# Substitutions at the interface of a SUFU minibinder

The surface we set our eyes on belonged to Suppressor of fused protein (SUFU) from Actinomycetes: a short helix, neighboring strands and loops, rich in aliphatic and aromatic side chains. A 66-residue minibinder covered it.

Target sequence: MDLINLSDADNSVRMHVLGRRGPGVLPVHDLLDAEIIVESSFIRGCLNVCFYLSDLEEWSLALDALSVGQNVEWLDSGNGPAIRIELPSDDCDVPVVFIEDASGSNTSATIPIVLDDGWIEEQREHLRGVVRTWPSEVLKMSPGAYEWRR

Starting binder: SPSSPVIILSAVDVSEFRGYPLPHLNDMLKQFQEIKAYAEREGDQEAIALAEKKIAELKAIIKAKQ

Every structure and binding outcome here came from prediction, with nothing measured. Each mutant was made from, and compared with, the best design so far, the incumbent.

## P to M at position 2

We began in the binder's opening loop, where P2 rested against target A145. The model suggested that methionine loosened binding, so the start remained the incumbent. No reliable pose emerged, leaving the cause unclear.

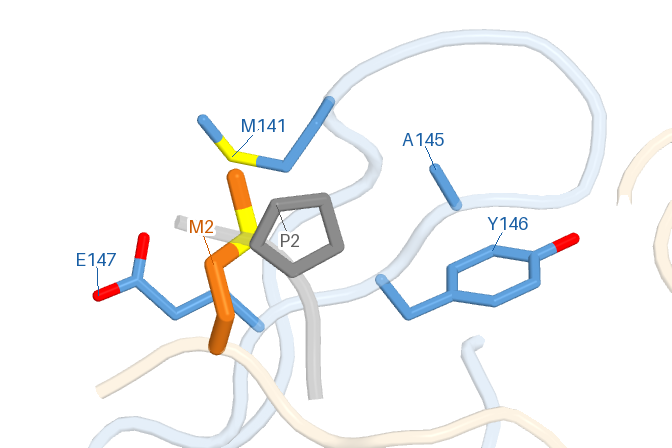
P to M at position 2, overlaid on the earlier pose, with the old side chain gray, the new one orange, and target M141, A145, Y146 and E147 blue. The close-ups each come from a single predicted structure, whose polar contacts are dashed; some don't hold up in repeat predictions, and the text doesn't count them.

## S to L at position 3

Next door, S3 shared a backbone hydrogen bond with target Y146 and also bonded to the backbone of target W148. With leucine, predicted affinity improved, and this mutant became the incumbent. L3 kept the Y146 bond and lay against target E147 and W148. That packing probably outweighed the losses, which included binder R41's bond to target P143.

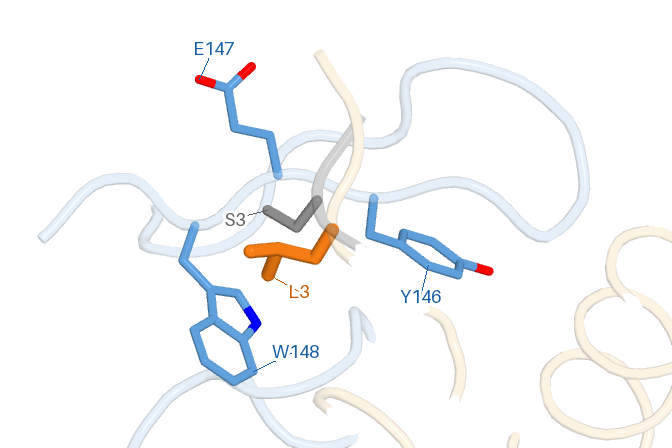
S to L at position 3, with target Y146, E147 and W148.

## A to M at position 11

In helix 1, A11 nestled against target V25 and W148. With methionine in place, SUFU was predicted to be engaged far worse than by the incumbent. The binder could not be placed confidently; perhaps the longer side chain lacked room.

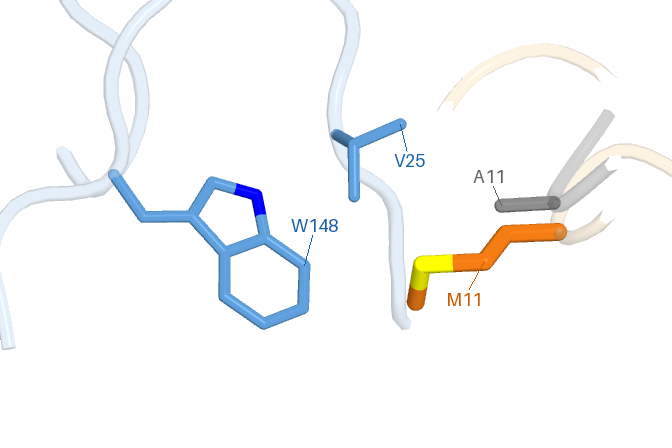
A to M at position 11, with target V25 and W148.

## A to L at position 11

What about leucine for that same alanine, beside target V25 and W148? The prediction classed this mutant as strongly affinity-reducing. L11 still reached V25, but both it and binder I7 lost W148, suggesting that added bulk disturbed the fit around the tryptophan.

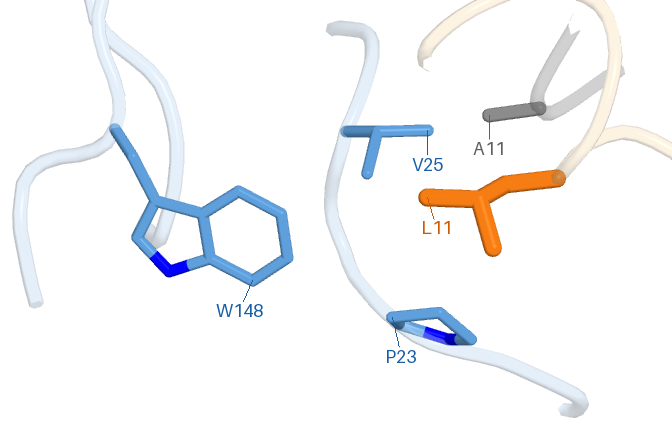
A to L at position 11, with target P23, V25 and W148.

## D to L at position 27

Over in helix 3, D27 hydrogen-bonded to target Y52. The modeled complex suggested that leucine greatly loosened binding. L27 met target L31, C50 and Y52, with a backbone hydrogen bond to Y52, but the pose shifted and helix 1 traded partners, with I7 leaving target W148. The local gain apparently came at the expense of the wider fit.

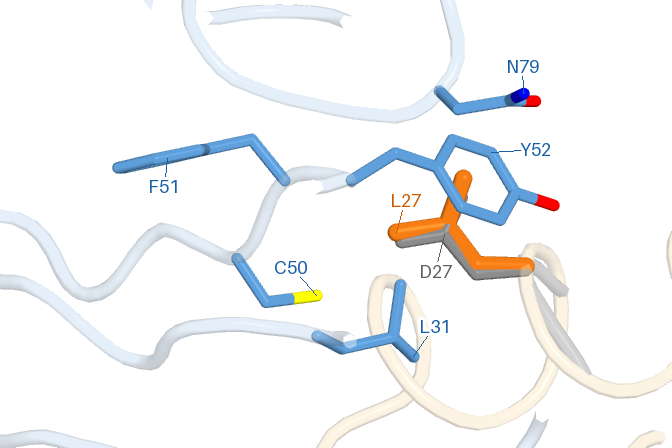
D to L at position 27, with the old binder overlaid on the new pose beside target L31, C50 and Y52.

## M to I at position 28

One residue along, M28 leaned on target V28. For the isoleucine mutant, computed affinity fell sharply. I28 still touched V28, but binder Q31 lost its hydrogen bond to that residue's backbone. Branching close to the helix may have spoiled the approach.

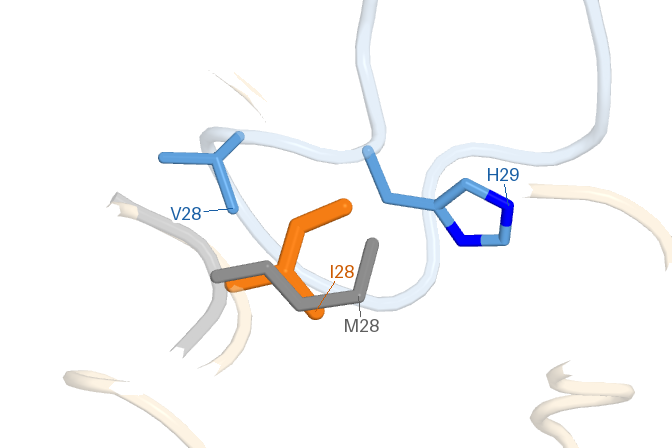
M to I at position 28, with target V28 and H29.

## M to A at position 28

Then alanine replaced the same methionine against target V28. SUFU was predicted to be engaged far better, and A28 joined L3 in the incumbent. The V28 contact survived, while binder F17 and Y20 now reached V28 too, and binder V12 reached target L26. A smaller side chain plausibly let its neighbors close in.

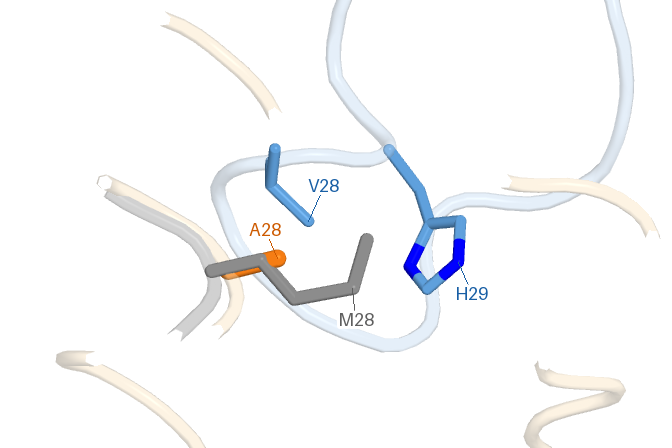
M to A at position 28, with target V28 and H29.

## I to Y at position 35

Farther along helix 3, I35 sat among target L26, G144 and Y146. Tyrosine was computed to be strongly affinity-reducing. There was no dependable pose to inspect, though the ring may have been too large for that space.

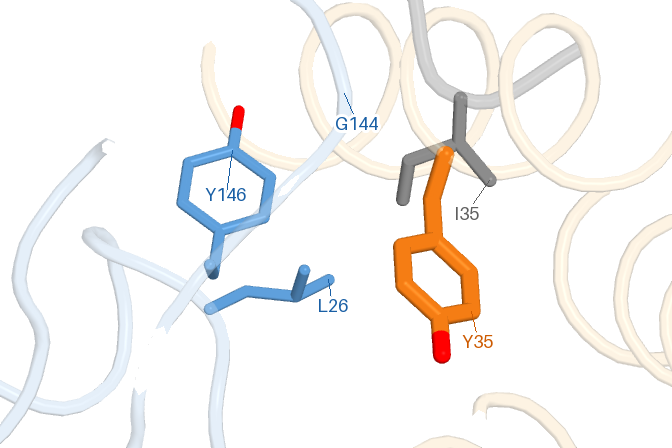
I to Y at position 35, with target L26, G144 and Y146.

## D to L at position 27 and E to Q at position 34

Here two acids in helix 3 changed together. D27 touched and hydrogen-bonded to target Y52, while E34 formed a salt bridge with target K140 and touched P143. The model suggested that the pair greatly weakened binding.

L27 contacted target V28 and Y52, and Q34 kept P143, but the hydrogen bond and salt bridge vanished. Since L27 alone had already hurt an earlier incumbent, we could not tell whether Q34 added any cost.

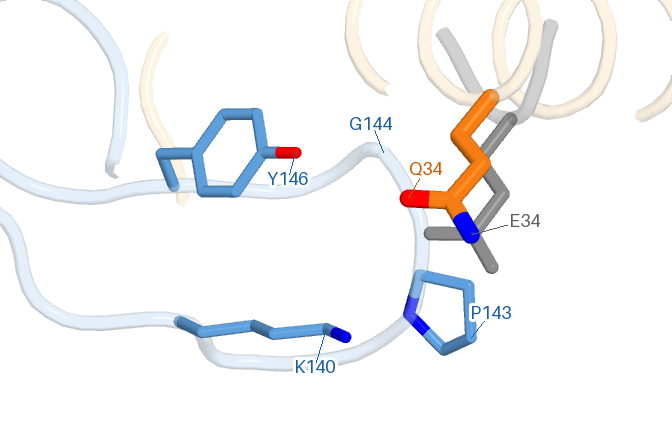
E to Q at position 34, with target K140, P143, G144 and Y146.

## F to M at position 17

In helix 2, F17 covered target V28 and H29. With methionine, predicted affinity held about steady, and the incumbent stayed. M17 retained only H29, but new contacts, from binder Y20 to target H29 and binder H24 to target N79, may have compensated.

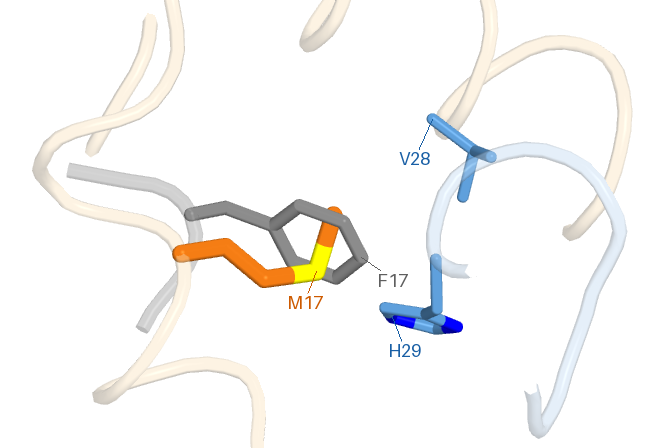
F to M at position 17, with target V28 and H29.

## D to E at position 27 and A to K at position 28

Both side chains grew longer, where D27 had bonded to target Y52 and A28 had touched target V28. Predicted engagement was far worse than the incumbent's, and no trustworthy pose appeared. Crowding by lysine would fit the other results at position 28, but neither substitution was tested alone.

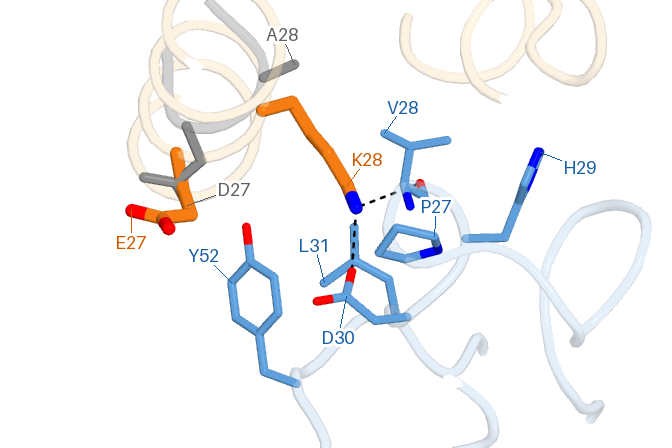
D to E at position 27 and A to K at position 28, with target V28, H29, L31 and Y52.

## Q to W at position 31

Q31, in helix 3, lay against target P27 and V28 and hydrogen-bonded to the V28 backbone. The prediction marked tryptophan as strongly affinity-reducing. Its pose was uncertain, but a bulky indole would probably struggle to reproduce the slender amide's bond.

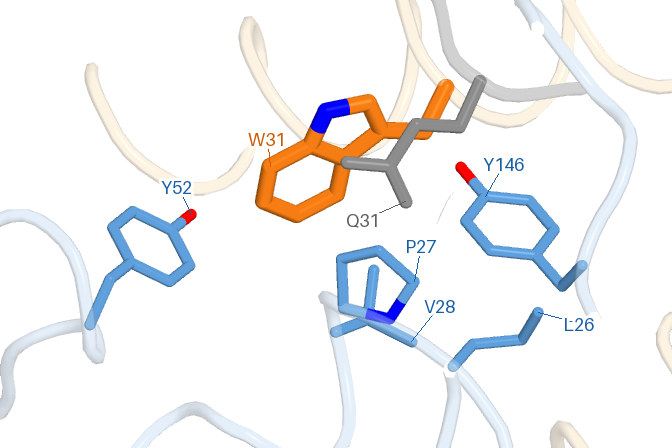
Q to W at position 31, with target L26, P27 and V28.

## S to A at position 1

At the binder's tip, S1 only grazed target E147. The modeled complex suggested that alanine left binding essentially unchanged, and serine was kept. A1 brushed E147 just as lightly, so this position likely contributed little.

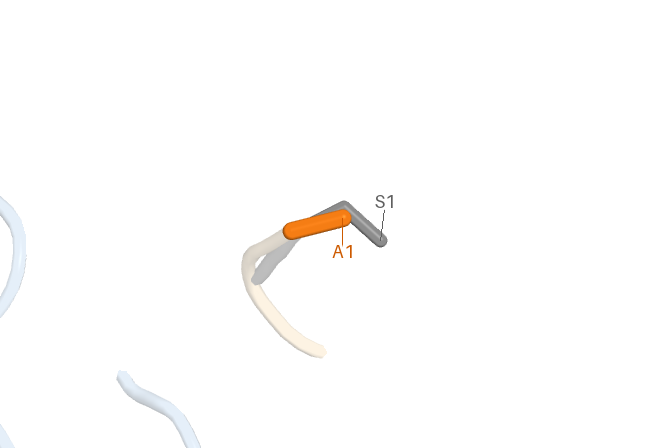
S to A at position 1, with no target residue near enough to draw.

## I to E at position 7

Back in helix 1, I7 rested on target W148. For the glutamate mutant, predicted affinity declined steeply. E7 found no lasting partner, and binder L3 lost target E147 and W148. A charged group was presumably a poor cover for the aromatic ring.

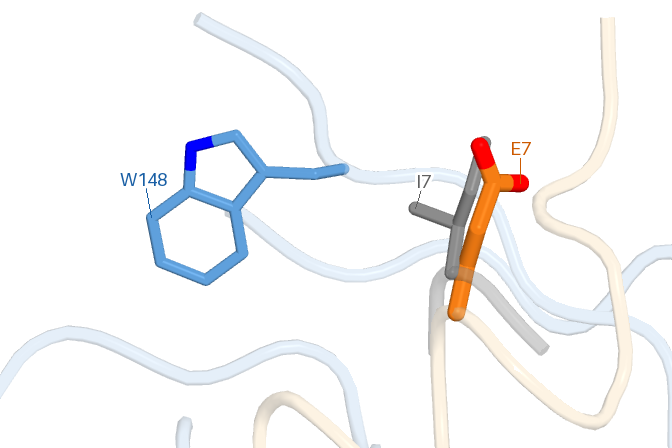
I to E at position 7, with target W148.

## H to F at position 24 and Y to R at position 38

These sat far apart on helix 3, H24 against target C50 and Y52, and Y38 against target G144 and A145. With both substitutions, SUFU was predicted to be engaged better, and both entered the incumbent.

F24 kept the histidine's partners and added target L31, while R38 kept A145 and hydrogen-bonded to the G144 backbone. Either the more hydrophobic ring or the new bond could have offset the packing lost elsewhere; their shares could not be separated.

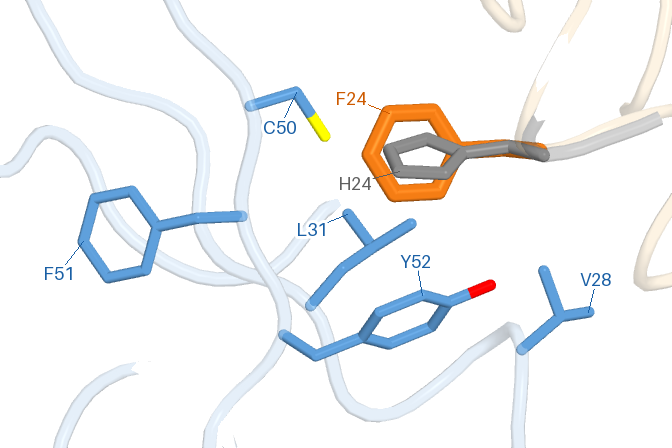
H to F at position 24, with target L31, C50 and Y52.

## Y to D at position 20

In the loop before helix 3, Y20 lay across target R21 and L31. Aspartate came out as strongly affinity-reducing in the prediction, with no convincing pose. You might expect an acid to suit arginine, but the ring's broad packing surface probably mattered more.

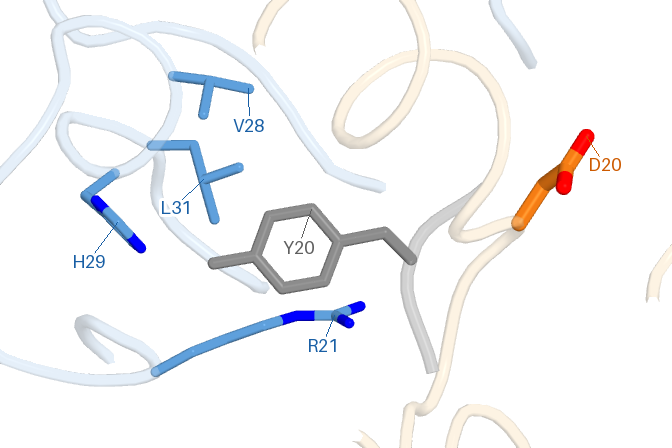
Y to D at position 20, overlaid on the earlier pose, with target R21, V28, H29 and L31.

## A to K at position 11

We returned to A11, against target V25 and W148. The model suggested that lysine loosened binding greatly. K11 kept only V25, and binder L3 and I7 also lost W148. As with methionine and leucine, size was the likely problem.

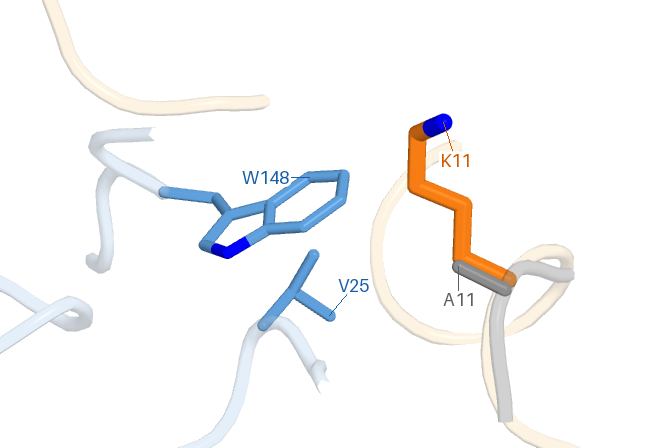
A to K at position 11, with target V25 and W148.

## The resulting design

The best design overall carried S to L at position 3, H to F at position 24, M to A at position 28 and Y to R at position 38. It was predicted to bind far better than the start, with a confidently modeled interface.

Its sequence: SPLSPVIILSAVDVSEFRGYPLPFLNDALKQFQEIKARAEREGDQEAIALAEKKIAELKAIIKAKQ

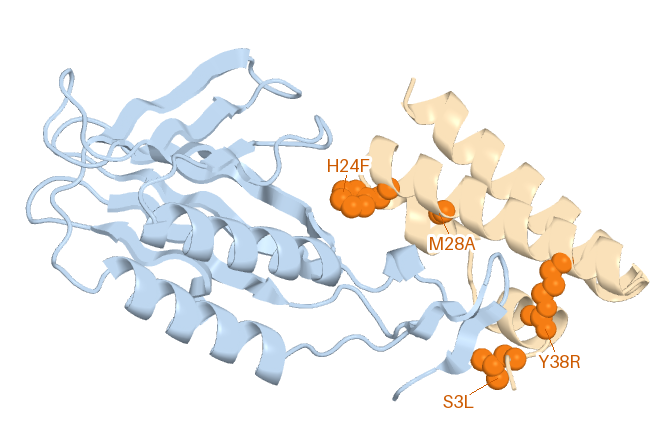
The whole complex, with SUFU pale blue, the binder pale orange and side chains that differ from the start as orange spheres.

So what did this surface want from a binder? Around target W148, the predictions favored hydrophobic side chains at binder positions 3 and 7, with a small alanine at 11. Around target V28, they favored alanine at 28 and a hydrogen-bonding glutamine at 31. They also favored the binder's F24 and R38 as a pair, and keeping P2, aromatic Y20, aliphatic I35 and the hydrogen-bonding D27. Binder E34 retained its salt bridge, though its separate value went untested.

Positions 1 and 17 each tolerated the one substitution tried. What the predictions argued against was extra bulk at 11, 28, 31 or 35, an acid at 7 or 20, and trading the polar side chain at 27 for leucine.